The target is a PF11367 family protein from Acinetobacter.

Target sequence: MLASEAIYQILGSIFNDRVGPSPLPEGFDKSETYITYEGISSMPLMTVKNWTGHDHVRIQVNVMNHDNIECEKAAIKVKREMDSQSIIKCEFLGERYAGLDVETQLWQIQIDFYMWQITC

Starting nanobody, numbered sequentially along the chain: QVQLQESGGGLVQAGGSLRLSCKASGITSGITRMTWYRQAPGKERELVALINKYGYILTVDSVKGRFTISRDNVQNTVYLEMNNLKPEDTAVYYCNARDSRRKADYWGQGTQVTVSS

Predicted structure:
Amino acid sequence: MLASEAIYQILGSIFNDRVGPSPLPEGFDKSETYITYEGISSMPLMTVKNWTGHDHVRIQVNVMNHDNIECEKAAIKVKREMDSQSIIKCEFLGERYAGLDVETQLWQIQIDFYMWQITC
Amino acid sequence: QVQLQESGGGLVQAGGSLRLSCKASGITSGITRMTWYRQAPGKERELVALINKYGYILTVDSVKGRFTISRDNVQNTVYLEMNNLKPEDTAVYYCNARDSRRKADYWGQGTQVTVSS
Repeated sequence: MLASEAIYQILGSIFNDRVGPSPLPEGFDKSETYITYEGISSMPLMTVKNWTGHDHVRIQVNVMNHDNIECEKAAIKVKREMDSQSIIKCEFLGERYAGLDVETQLWQIQIDFYMWQITC
Repeated sequence: QVQLQESGGGLVQAGGSLRLSCKASGITSGITRMTWYRQAPGKERELVALINKYGYILTVDSVKGRFTISRDNVQNTVYLEMNNLKPEDTAVYYCNARDSRRKADYWGQGTQVTVSS
């Protein structure tokens, strides 16, 4: 299972399917808290001679809301759900407050995870 | 309210193919995701594949490369194309539709798929 697939399976229903890849498709619902995700880096898990078909990936999960407090609450919910699930091995790496985008009026919190995916 | 009608199940020999259909009717404008689950006797219901309204597709590893989910947005119908069927694919296949606005799930009655060796 890819890390992106696991993220949708873990978070999708919790945020009423307002979870999608960055960049978002046309017509995506941004009217309430919404989540985007993107890969930052990948490291293959190797034996001495061969690739295992598994990768150790760093994924950025972005939490957006027009209200700062709602954005913080949603970020806490993301961290809890990613920690309590058994779908994929996942480690919380850190969190960044990206602040307010004045053009969109969206607050953003960025959360990084290491995830162990089956790539092939 | 949403009503789901599955069709296309049946008996097939191993290595064979089936195409399941799930037609949604009623008030369908709020549906954000349609999902195929399956349940074998004595086992828990498991996710097989899903498609959301943005075209995102998830297929579980055990059927990846053999099963393909697709949809017809005009007819509110979701398909599961099942190829290279194995006896372990024998189950009742259920369609689910999620209405995110109403926070409601709707279920079909299920269609039996039996794969003989």

All structures and effects on binding described here are computed, so they are plausible estimates rather than measurements.

The first variant carries Y56→E in CDR2, where the tyrosine rests against the target's Y8. It scores below the starting design, which remains the incumbent. The model can no longer place the nanobody reliably, perhaps because glutamate removes an aromatic contact and brings negative charge near the target's E5.

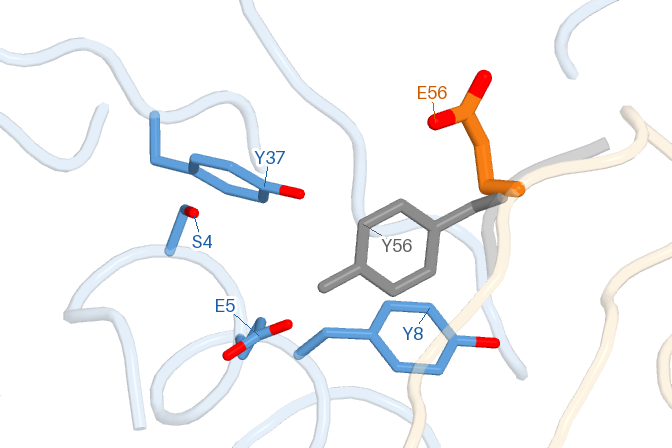
Y56→E laid onto the earlier pose near target S4, E5, Y8 and Y37, with the old side chain gray, the new one orange and target residues blue. These views use one predicted model apiece and draw its polar contacts as dashes; only those that persist from model to model count as bonds in the text.

In CDR3, S100→N replaces a serine that touches the target's N16 and hydrogen-bonds to its D17. The mutation is predicted to impair binding and is dropped. The binding mode becomes uncertain, and the larger amide may fit poorly against this target loop.

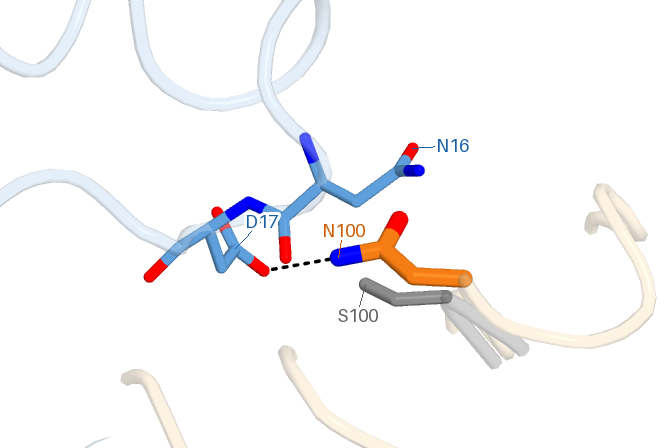
S100→N beside target N16 and D17.

R102→D reverses the charge of a CDR3 residue with no stable target contact. This variant is a predicted gain and becomes the incumbent. The aspartate makes no steady contact either, while the binder's S100 loses its packing against target N16 and its hydrogen bond to target D17. These changes do not explain the gain.

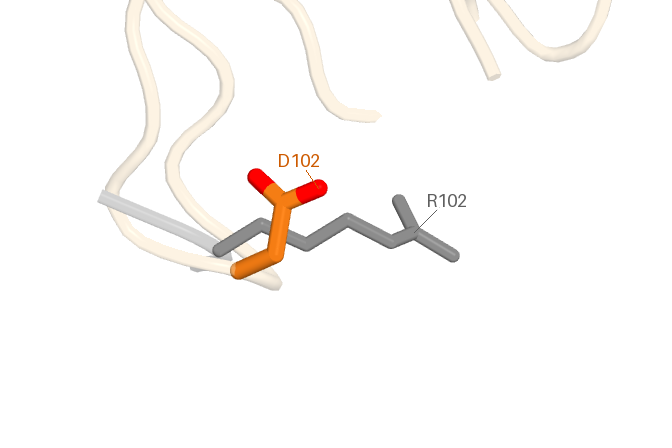
R102→D, with no target residue near enough to draw.

Y56→F removes the hydroxyl from the ring that lies against target Y8. It is expected to enhance affinity and is carried forward with D102. The phenylalanine meets both E5 and Y8 on the target's helix, and the binder's R33 now also reaches Y8. Given the glutamate result, the position appears to favor a nonpolar ring.

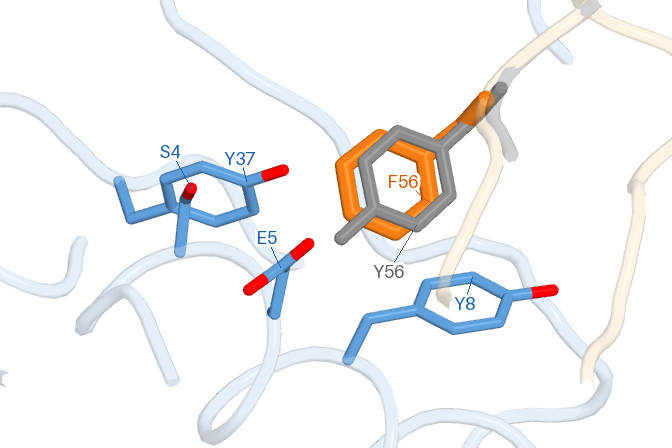
Y56→F among target S4, E5, Y8 and Y37.

L50→M exchanges another CDR2 neighbor of target Y8 for a more flexible residue. The variant scores below the incumbent and is set aside. Methionine still touches Y8, but the binder's R33 no longer does, and framework L47 loses target Q9. Leucine's branched shape may hold the surrounding surfaces together better.

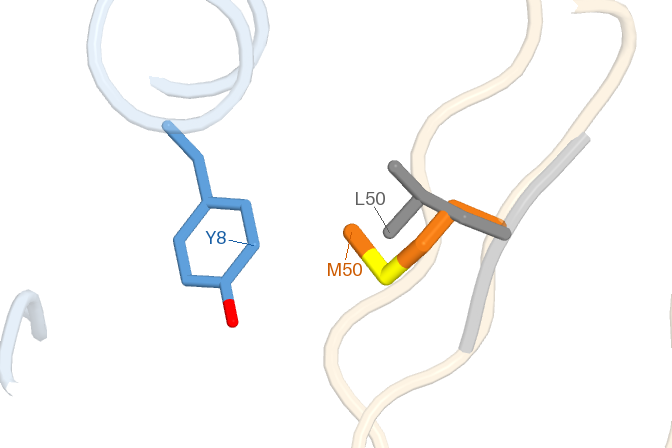
L50→M against target Y8.

R98→V and S100→A are made together in CDR3. The arginine grazes target S13, N16 and D17, and the serine's backbone hydrogen-bonds to N16. The pair is expected to reduce affinity and is not kept. Valine has no lasting contact, alanine only brushes N16, and the binder's L47 parts from target Q9. A looser hold on the target loop may be responsible, though neither mutation can be blamed individually.

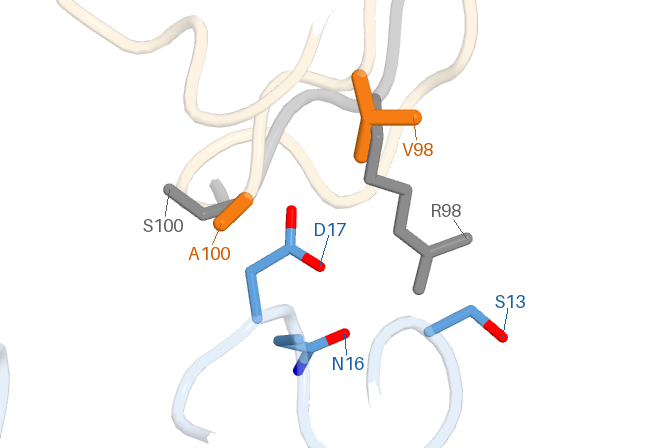
R98→V and S100→A near target S13, N16 and D17.

I57→V shortens a CDR2 residue that only skims target E5. Predicted binding is essentially unchanged, so the incumbent stays. Valine is equally peripheral, and the binder's R33 loses its contact with target Y8 at no evident cost.

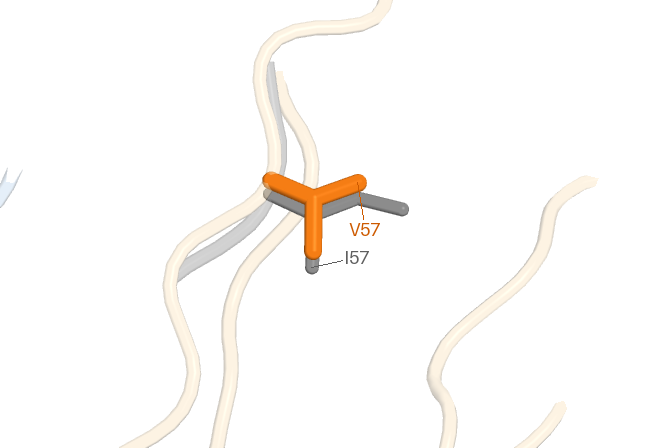
I57→V, with no target residue within drawing range.

R98→Q with S100→D alters the arginine lying lightly against target S13, N16 and D17, and the serine whose backbone bonds to N16. The result is a predicted loss, and both are discarded. Glutamine just reaches S13, and the aspartate forms a salt bridge with target R18. The binder's R33 gains a hydrogen bond to target Y8, and its F56 picks up target G20 and P21. However, binder T32 loses its hydrogen bond to target D17, and neither T32 nor R33 still packs against that residue. The interface seems to shift, with the new contacts failing to repay the weaker hold on D17.

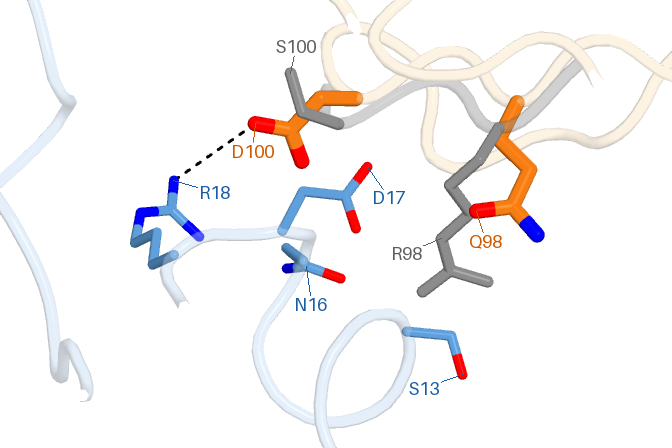
R98→Q and S100→D near target S13, N16, D17 and R18.

In CDR1, R33→H replaces an arginine that lies against target Y8 and D17 and forms a salt bridge with the latter. The variant scores far below the incumbent and is rejected. No dependable complex emerges, probably because histidine is too short and too rarely charged to maintain the bridge.

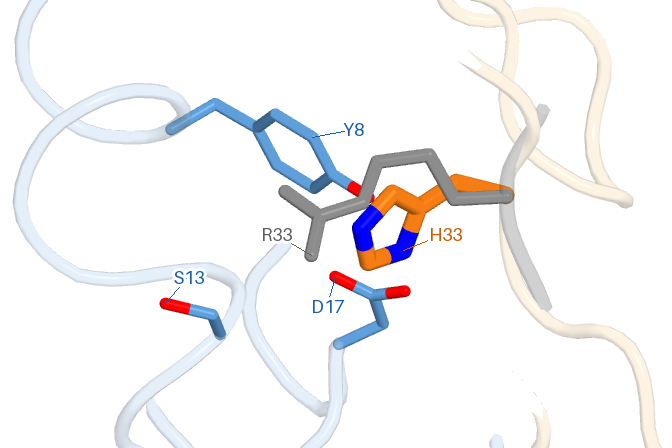
R33→H laid onto the earlier pose near target Y8, S13 and D17.

D99→E lengthens a CDR3 side chain in marginal contact with target N16. It is predicted to impair binding, and aspartate is retained. Glutamate finds no steady partner, while binder R33 loses target Y8 and binder F56 loses target E5. Since the charge is unchanged, an indirect effect through CDR3 shape is plausible.

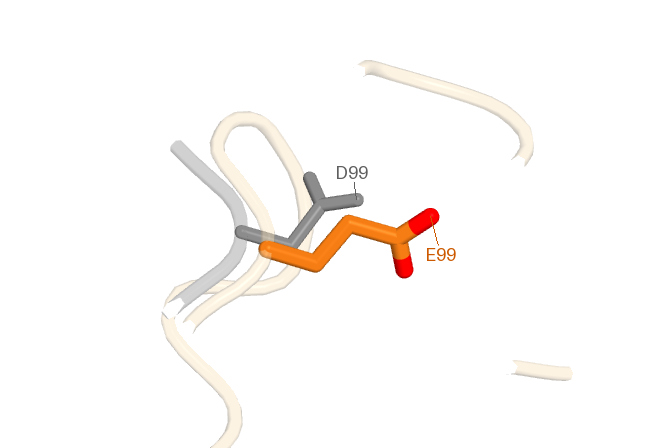
D99→E, with no target residue close enough to appear.

L50→F puts an aromatic ring in place of the leucine adjoining target Y8. The predicted loss is large, and leucine stays. The model finds no convincing arrangement of the two proteins, which suggests that the space beside Y8 cannot take the ring.

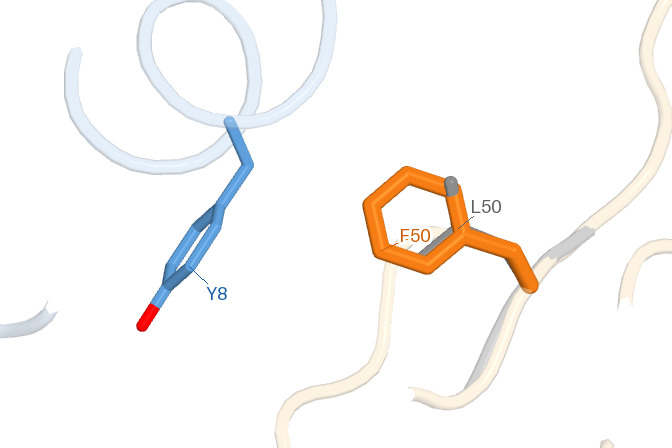
L50→F next to target Y8.

R33→L substitutes a nonpolar residue for the arginine that touches target Y8 and pairs with target D17. This is expected to reduce affinity sharply and is not adopted. The placement is again uncertain. Leucine and histidine both lack arginine's reach and dependable positive charge, so the salt bridge is likely an anchor.

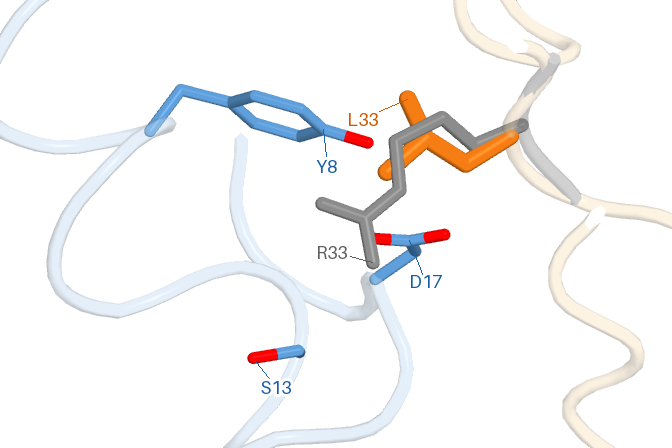
R33→L laid onto the earlier pose near target Y8, S13 and D17.

L58→K introduces a charge in CDR2, where leucine sits against target E5 and Q9. The variant scores far below the incumbent, which is kept, and it yields no trustworthy complex. Although lysine might in principle pair with E5, the site apparently needs compact nonpolar packing against the helix.

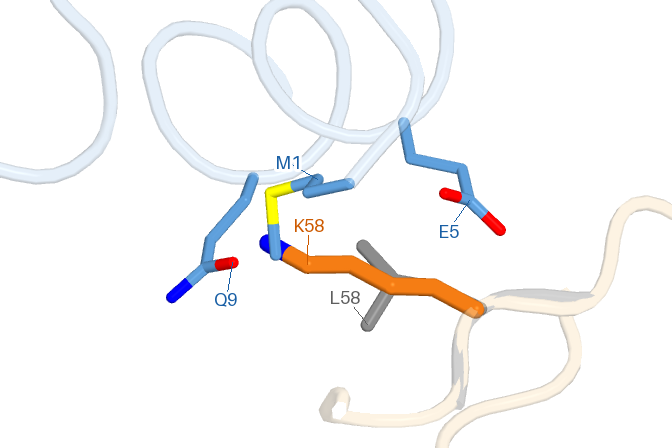
L58→K laid onto the earlier pose near target M1, E5 and Q9.

L50→D makes the leucine beside target Y8 acidic. It is predicted to impair binding severely and is discarded. The nanobody has no well-defined position, plausibly because burying a carboxylate is costly. With methionine and phenylalanine also scoring below leucine, both shape and nonpolar character seem to matter here.

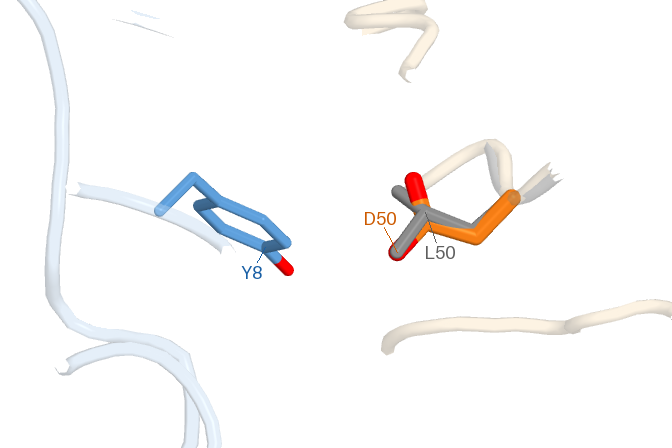
L50→D laid onto the earlier pose beside target Y8.

L58→V is combined with S100→A, changing the leucine against target E5 and Q9 and the serine that bonds through its backbone to target N16. This variant brings a large predicted gain and becomes the incumbent. Valine contacts E5 and Y8, and alanine preserves the backbone bond. Binder F56 extends to target S4 and the backbone of binder T59 hydrogen-bonds to target E5, although binder R33 leaves Y8. The smaller valine may let CDR2 settle closer to the helix, but neither mutation is tested alone, so the credit belongs to the pair.

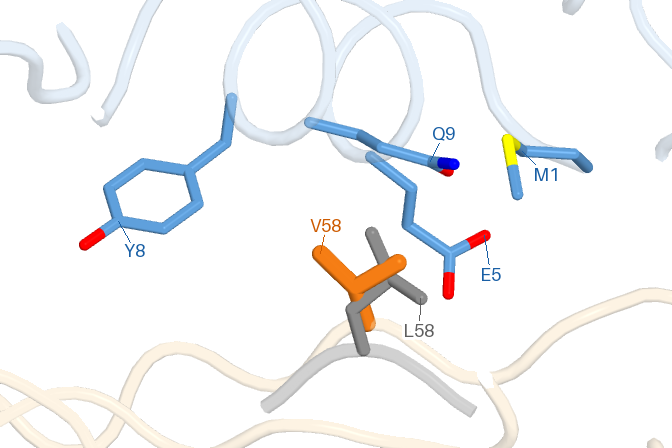
L58→V among target M1, E5, Y8 and Q9.

Y54→F is paired with I57→V in CDR2. The tyrosine rests on target P25 and F28 and hydrogen-bonds to the backbone of D29, while the isoleucine skims target E5. The variant scores level with the incumbent, and neither mutation is kept. Phenylalanine gives up the hydrogen bond but retains P25 and F28 and adds G27, and valine remains peripheral. The ring thus seems more important than its hydroxyl.

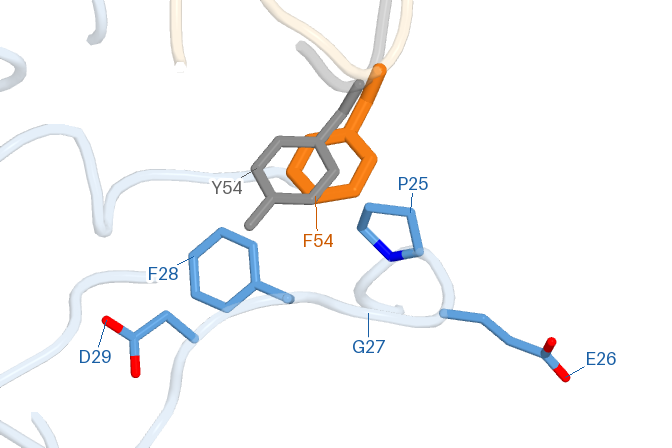
Y54→F beside target P25, E26, G27, F28 and D29.

The best design overall carries Y56→F, L58→V, S100→A and R102→D. It scores far above the starting nanobody, and its interface is predicted with confidence.

Final sequence: QVQLQESGGGLVQAGGSLRLSCKASGITSGITRMTWYRQAPGKERELVALINKYGFIVTVDSVKGRFTISRDNVQNTVYLEMNNLKPEDTAVYYCNARDARDKADYWGQGTQVTVSS

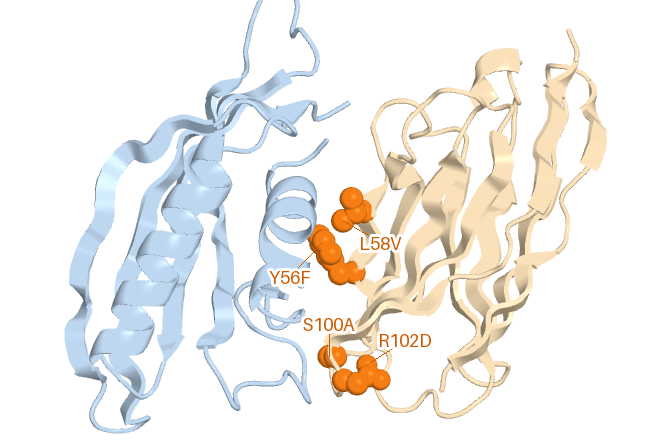
The final complex, with the target pale blue, the binder pale orange and the side chains that differ from the start as orange spheres.

Against this target, the predictions favor a closely fitted nonpolar surface over the helix bearing E5 and Y8. On the binder, that means leucine at 50, phenylalanine at 56 and a compact residue at 58, where valine scores best in combination with A100. An aromatic ring at binder position 54 covers target P25 and F28. The other apparent anchor is target D17, held by a salt bridge from binder R33 and a hydrogen bond from T32. A small residue at binder position 100 suits the backbone bond to target N16, to which binder R98 also hydrogen-bonds. Aspartate is favored at binder positions 99 and 102, for reasons the contacts leave unclear. In the modelled complex, binder L47, D61 and K64 add contacts with target Q9, M1 and E5 respectively, but are never varied.

The predictions argue against charged residues at binder positions 50, 56 and 58, a ring or methionine at 50, and asparagine at 100. They also disfavor replacing R33, or acquiring new contacts at the expense of those to target D17.